User: The target is a type II toxin-antitoxin system VapC family toxin from Candidatus Woesearchaeota archaeon, and the binder is a nanobody.
Target sequence: MSGIAFIDASIFLEVFFDDAKAEECEKFLKSLGADEKIGYTSDFLIYACIIAIENRFKGPKKLENALIFFKNCPNLTVLRPRWDELHYAIQVIKSEKLDFDDSLVVACMKSNGITKLASLDRHFDKVRGIERVLK
Starting binder sequence: EVQLVESGGGLVQPGGSLRLSCAASGFIFQFRIMAWFRQAPGKEREFVAESLFDTVLEYGASVVGRFTMSRDDSKNTVYLQMNSLRAEDTAVYYCAARRPLPEGGDYEYWGQGTLVTVSS

In silico complex, binder last:
Amino acid sequence: MSGIAFIDASIFLEVFFDDAKAEECEKFLKSLGADEKIGYTSDFLIYACIIAIENRFKGPKKLENALIFFKNCPNLTVLRPRWDELHYAIQVIKSEKLDFDDSLVVACMKSNGITKLASLDRHFDKVRGIERVLK
Amino acid sequence: EVQLVESGGGLVQPGGSLRLSCAASGFIFQFRIMAWFRQAPGKEREFVAESLFDTVLEYGASVVGRFTMSRDDSKNTVYLQMNSLRAEDTAVYYCAARRPLPEGGDYEYWGQGTLVTVSS
């Protein structure tokens, strides 16, 4: 079904920081609920978003708002990488020359049969079997 | 074009109740902090309540325990249930919207307001 995508941290951070493509990313996230799409992300990407927000803003209020956002994002499933995915990510580093975080995204996608990736990071364009959406 | 349209204001006796509504259009309502403010004649605008999704983030000290904010994302509408109304609750009530994280906390959209008068 064409409604399944993995969502990278860059999509959430674009919205959170109100950057150049924030509106475009918001429309994508809203489409998960309206178009019966299913979005996947992973716990480590949520933590990466929280760390980025903490580095940018002082005080816990912005962190709490971000957590509320993740909890309420429509049709978003949060995956937890298992040891198999962590070990496979090392192989992805070797074969695709990505850093660990990007390689773990690839590993999670492959392990779950997900081929569409919402990400603003062009490094994924070279990865076989992954179609980057939201260009 | 962005619109926030408040309704439900009116004249009510002290101790009474009133429910305000704010219909939103022209932006992605679901992902905004929605808020109620009020302004009595001759006074500064006062924060009343704000929510992100179904979570009320804060109530103003003067209304906590008496007012309840809620929202219906399917109708792009926020509500303010006002109970145990007092004369000092007399004000024009405004609906407002902002993004959750940008610094400053400035509200980017405002409604025209609805008048609530609490008088015997």
Structures and effects alike are computed here, and no experiment has confirmed any of them. Residues are counted sequentially along each chain, not by an antibody numbering scheme. The starting binder is the first reference. How would F31L, in CDR1, change the interaction with the target?

Advisor: It would weaken it, by a large margin in the prediction, so the reference stays as it is. The binder's F31 lies against the target's E26, L29, K30, F69 and P74, a mostly greasy patch with charged residues at its edge. With L31, the model no longer places the side chain with any confidence, so there are no new contacts to compare. Leucine is also hydrophobic, but it is smaller and has no aromatic ring. A likely reason for the drop is that this patch needs the ring's broad surface.

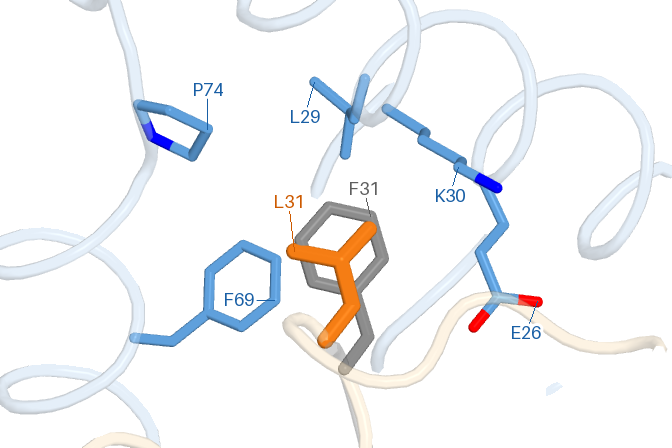
F31L in close-up, with the old side chain gray, the new one orange, and the target's E26, L29, K30, F69 and P74 blue. These views use one predicted model apiece and draw its polar contacts as dashes; the text follows the consensus of the predictions, so the two can differ.

User: The next round makes two edits together, T55V in CDR2 and P100V in CDR3. Could they give the binder a tighter hold on the target?

Advisor: Yes, a tighter hold is predicted, and the gain is plain. Both edits are carried forward, so the reference now has V55 and V100. At position 55, the contact is the same before and after: threonine and valine each rest against the target's I68. Position 100 changes more. P100 makes a backbone hydrogen bond to the target's N65, whereas V100 lies against both N65 and F69. Elsewhere, the binder's R98 no longer sits near the target's K62, which carries the same positive charge. The added hydrophobic contact with F69 may account for part of the gain, but this round alone can't divide the credit between the two edits.

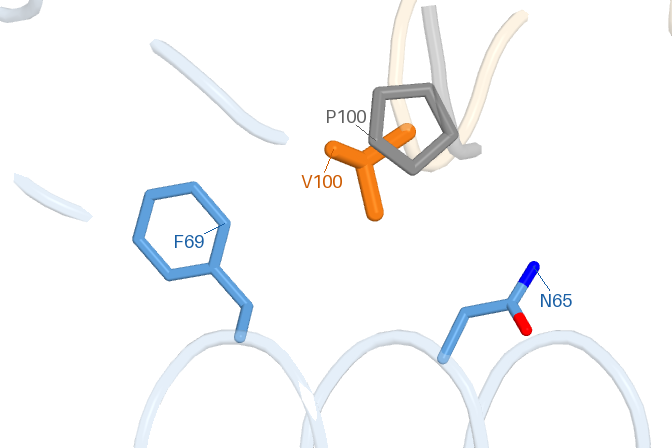
P100V in close-up, with the target's N65 and F69.

User: From that reference, is the pair F53L in CDR2 and L101Y in CDR3 likely to hurt the interaction with the target?

Advisor: Yes, it likely hurts it, and the predicted loss is large. The reference keeps F53 and L101. In that reference, F53 covers the target's F69 and N72, while L101 reaches into a pocket-like group formed by F16, I53 and K62. After the edits, neither L53 nor Y101 is placed with confidence. Leucine gives up the ring at 53, and tyrosine brings a larger, partly polar side chain to 101. Either change could be responsible, and this round can't say which.

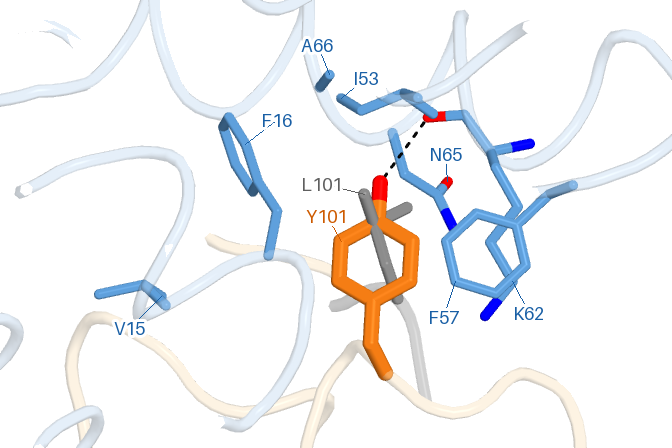
L101Y in close-up, with the target's V15, F16, I53, F57, K62, N65 and A66.

User: Does another pair, F53Q in CDR2 with P102D in CDR3, improve complementarity at the interface with the target?

Advisor: No, binding is predicted to worsen, plainly though not drastically, and neither edit is kept. Q53 gains a hydrogen bond to the target's N72 and still touches that residue, but it loses F53's contact with F69. At 102, proline only grazes the target's K62, and aspartate does no more, so the new negative charge gains no clear salt bridge with that lysine. Two shifts appear elsewhere: the binder's L101 gains a backbone hydrogen bond to K62, and F31 loses its contact with P74. A polar side chain at 53 probably makes a poor trade for an aromatic one beside F69, but the share due to P102D stays unknown.

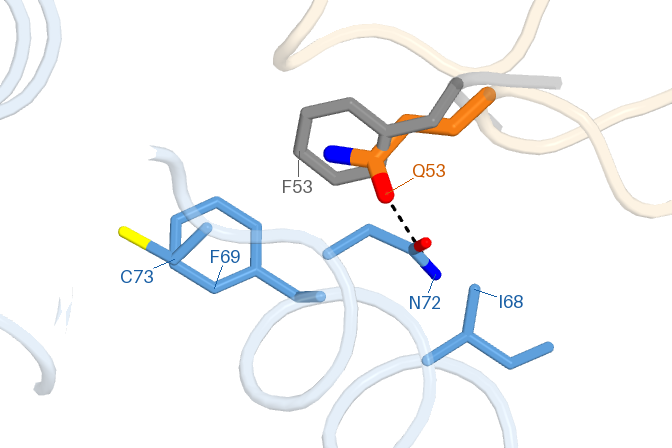
F53Q in close-up, with the target's I68, F69, N72 and C73.

User: With the I28T variant, in CDR1, does the binder become less sticky toward the target?

Advisor: No, about equally sticky, by the prediction. With no clear gain, the reference keeps I28. The isoleucine lies against the target's E26 and K30, and T28 touches the same two residues. Threonine is a little smaller and more polar, but it is still branched. Since both neighbors are charged residues with long side chains, the site probably doesn't depend on a purely greasy partner.

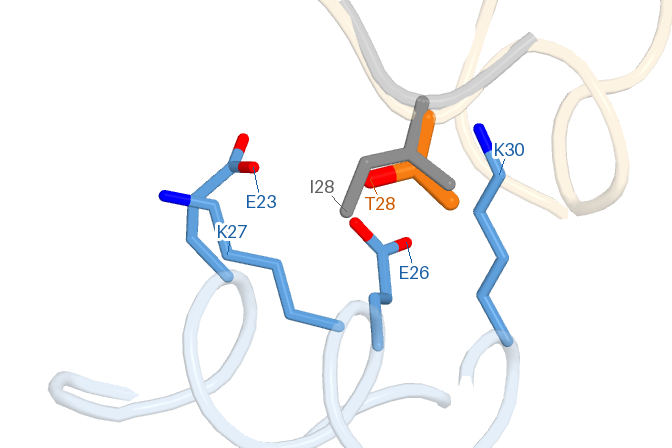
I28T in close-up, with the target's E23, E26, K27 and K30.

User: Now take F53L by itself, without the L101Y edit that came with it earlier. How would it change the interaction with the target?

Advisor: It would weaken it, and again the predicted loss is large. F53 stays in the reference. Its contacts are the target's F69 and N72, and L53 on its own is not placed confidently there. This helps with the earlier pair: F53L is enough to cause a large drop without any change at 101. It doesn't clear L101Y, which has still not been tried alone. Leucine keeps the hydrophobic character but not the aromatic ring or the full size, so greasiness alone is probably not enough at 53.

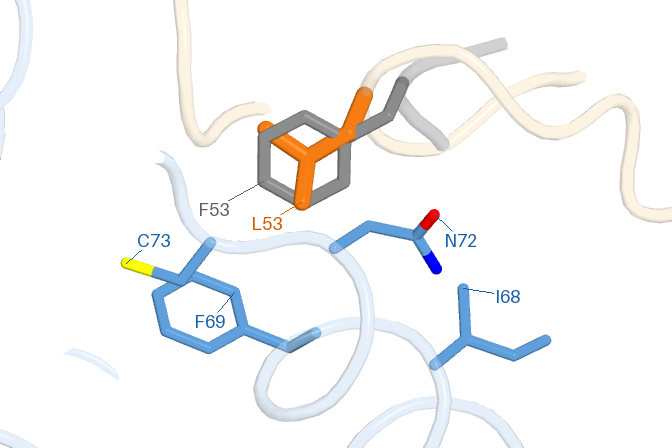
F53L in close-up, with the target's I68, F69, N72 and C73.

User: Could F53D give the binder a tighter hold on the target?

Advisor: No, a much looser hold is predicted, and the edit is dropped. F53 meets the target's F69 and N72, and the model gives no trustworthy position for D53 in its place. Aspartate is small and negatively charged. Neither of the residues that F53 touches carries a positive charge to pair with it, and F69 is hydrophobic. The likely cost is a greasy contact exchanged for a charge with no partner.

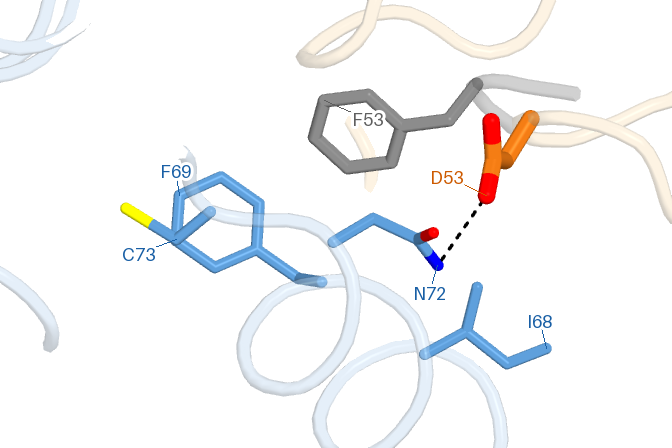
F53D in close-up, with the target's I68, F69, N72 and C73.

User: V100 arrived together with V55. Is V100P, which puts the proline back while leaving V55 in place, likely to hurt the interaction with the target?

Advisor: Yes, it likely hurts it, and plainly so. V100 remains in the reference. The valine lies against the target's N65 and F69, while P100 makes only slight contact with N65 and none with F69. This isolates position 100: with V55 present, valine is predicted to be better than proline, so P100V probably supplied at least part of the earlier gain. The contact with F69 is the clearest difference. What T55V adds is still untested on its own.

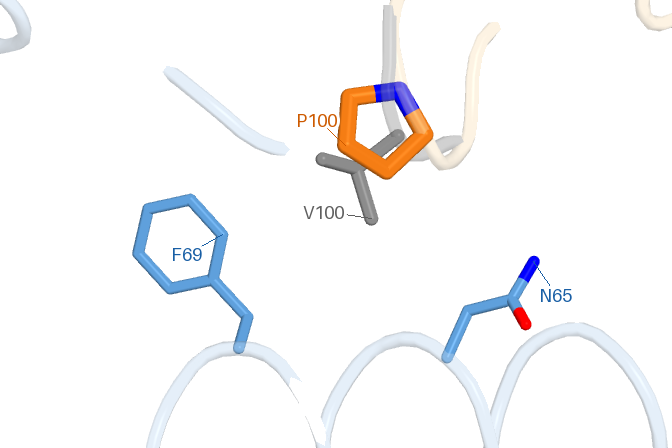
V100P in close-up, with the target's N65 and F69.

User: Does Q30M, in CDR1, improve complementarity at the interface with the target?

Advisor: Yes, binding is predicted to improve plainly, and M30 joins the reference. The binder's Q30 makes only marginal contact with the target's K30 and P74. M30 settles against P74. The change comes with a loss elsewhere, since the binder's E58 no longer forms a salt bridge with the target's K61. The prediction improves even so. Methionine is hydrophobic and flexible, which probably suits a proline surface better than glutamine's polar amide.

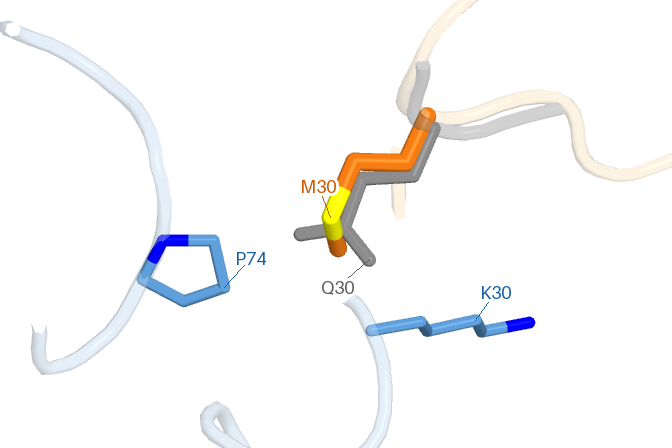
Q30M in close-up, with the target's K30 and P74.

User: With the R98Q variant, in CDR3, does the binder become less sticky toward the target?

Advisor: No, it becomes stickier, with a plain predicted gain, and Q98 enters the reference. This is not a case of a better direct contact. R98 only brushes the target's N65, and Q98 has no lasting contact at all. The changes are in its neighbors: the binder's V100 now also touches the target's F16, and P102 rests against K62. One contact is lost, the salt bridge between the binder's R99 and the target's E26. In the starting design, R98 sat near two target lysines, K61 and K62, so removing a positive charge from this area may help.

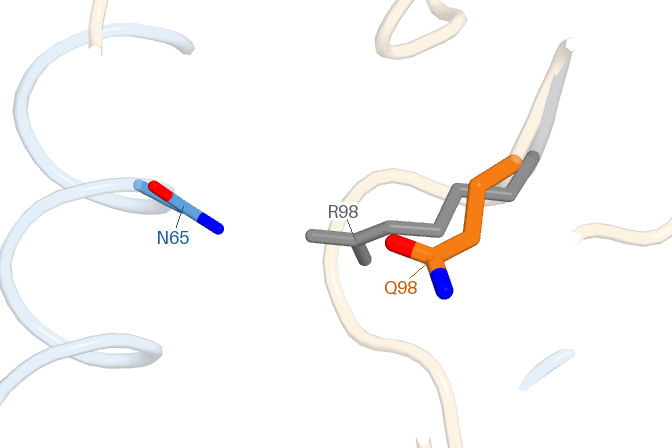
R98Q in close-up, with the target's N65.

User: How would V100M, a longer side chain at a position already edited, change the interaction with the target?

Advisor: It likely wouldn't change it much, and the reference keeps V100. Both side chains lie against the target's F16 and F69, and both versions keep the backbone hydrogen bond to N65. The one loss is elsewhere, where the binder's F31 gives up its contact with P74. Valine and methionine are both hydrophobic, which is probably what counts here, and the extra length reaches no additional target residue.

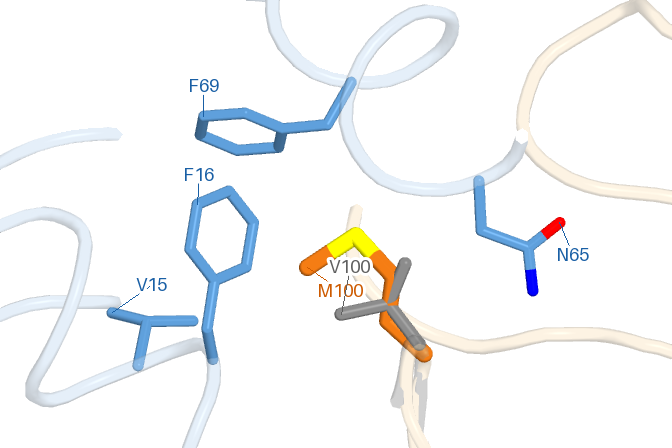
V100M in close-up, with the target's V15, F16, N65 and F69.

User: Could L101V, in CDR3, give the binder a tighter hold on the target?

Advisor: No, the hold stays about the same in the prediction, so L101 remains. Leucine touches the target's F16, I53, F57 and K62, and the smaller V101 touches all four as well. Around it, the binder's R99 gains a side-chain hydrogen bond to the backbone of the target's V15, while F31 loses P74 and E103 loses F57. Valine is still hydrophobic enough for this group, which may be why the modest loss of size costs little.

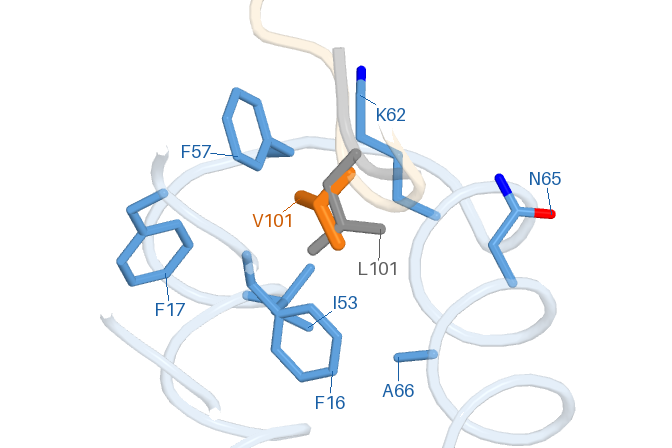
L101V in close-up, with the target's F16, F17, I53, F57, K62, N65 and A66.

User: F31L removed the aromatic ring. Is F31Y, which keeps it, likely to hurt the interaction with the target?

Advisor: Yes, it likely hurts it, and the predicted loss is large. The reference keeps F31. The contacts alone would not suggest this. Y31 still lies against the target's L29, K30, F69 and P74, and its side chain gains hydrogen bonds to the backbone of L29 and K30. Only the contact with E26 is lost. That seems too little to explain so large a drop. Tyrosine's added hydroxyl may fit poorly in this mostly greasy patch, but that is a guess. The ring appears necessary here without being sufficient.

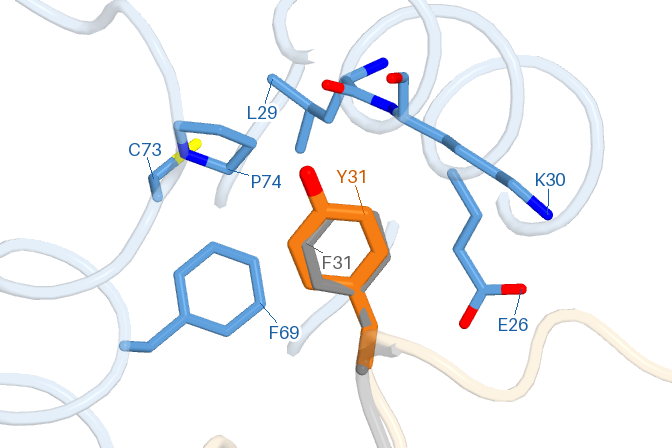
F31Y in close-up, with the target's E26, L29, K30, F69, C73 and P74.

User: Does M30L improve complementarity at the interface with the target?

Advisor: No, binding is predicted to be about unchanged, and M30 stays. Methionine and leucine both lie against the target's K30 and P74. They are similar in size and both hydrophobic, so position 30 probably asks for a greasy side chain of moderate size more than for methionine in particular.

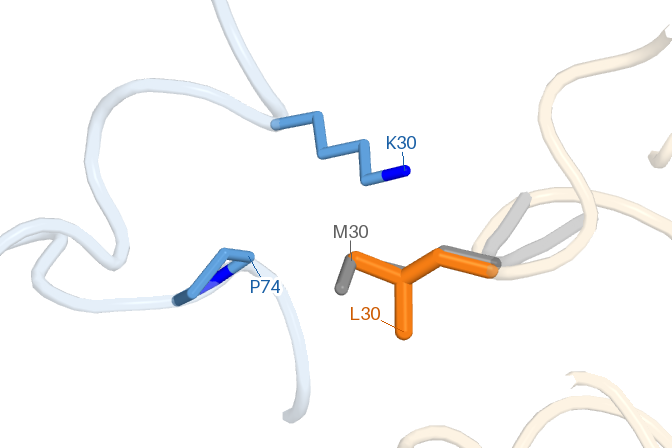
M30L in close-up, with the target's K30 and P74.

User: The last round pairs I28R in CDR1 with F53N in CDR2. Does the binder become less sticky toward the target?

Advisor: Yes, far less sticky in the prediction, and neither edit is kept. I28 lies against the target's E26 and K27, and F53 against F69 and N72. Neither R28 nor N53 is placed with confidence. Asparagine is small and polar, so it can't replace the aromatic surface at 53, and the large losses from F53L and F53D make that a likely contributor. Arginine could attract E26 but would also face the positive charge of K27. Its own effect can't be separated here.

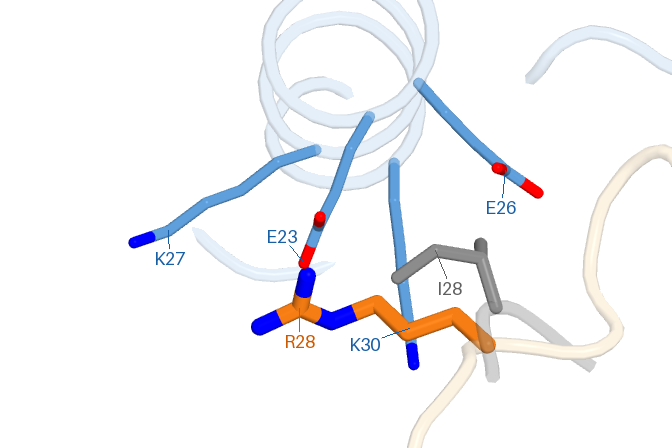
I28R in close-up, with the target's E23, E26, K27 and K30.

User: Which design is the overall best, and how does it compare with the start?

Advisor: The best is the reference left after R98Q. It differs from the start by Q30M, T55V, R98Q and P100V, and its binding is predicted to be far better.
Final binder sequence: EVQLVESGGGLVQPGGSLRLSCAASGFIFMFRIMAWFRQAPGKEREFVAESLFDVVLEYGASVVGRFTMSRDDSKNTVYLQMNSLRAEDTAVYYCAAQRVLPEGGDYEYWGQGTLVTVSS

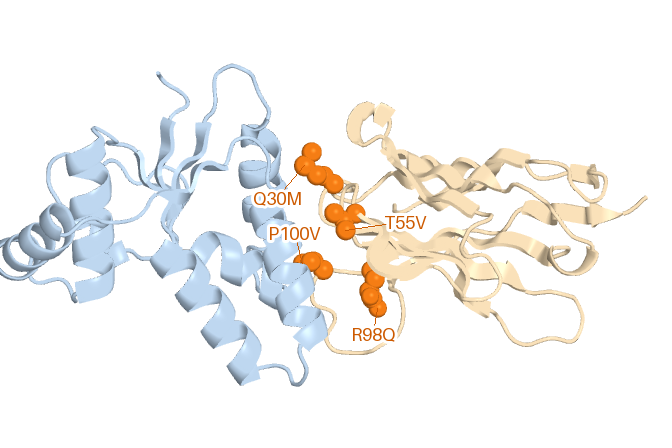
The whole final complex, with the target pale blue, the binder pale orange, and the side chains that differ from the start shown as orange spheres.

User: What does this target want from a binder?

Advisor: The predictions favor aromatic and greasy side chains over the target's helical surface, with charges kept where they find a partner.

Phenylalanine at binder positions 31 and 53 matters most among the positions tested. At 31, against the target's L29, F69 and P74, both leucine and tyrosine cost a great deal. At 53, against F69 and N72, leucine and aspartate each do the same alone, and the pairs containing glutamine or asparagine also lose.

Position 100 favors a hydrophobic side chain that reaches F16 and F69. Valine and methionine look equivalent, and proline is worse. Position 101 accepts leucine or valine among F16, I53, F57 and K62, while tyrosine remains unresolved. Position 30 favors methionine or leucine against P74 over glutamine. Position 28 tolerates isoleucine or threonine, and arginine there is untested alone. Valine at 55 sits well against I68, but its separate benefit is unknown, as is the effect of aspartate at 102.

For charge, the predictions favor glutamine over arginine at 98, near the target's lysines. In the final model, the binder's R32 pairs with E26, E50 with K61, R99 with D18, and E103 with R56. None of these four was edited, so keeping them is a sensible default, not a tested rule. The main things to avoid are trimming or adding polarity at 31 and 53, returning proline to 100, and placing positive charge near K61 and K62.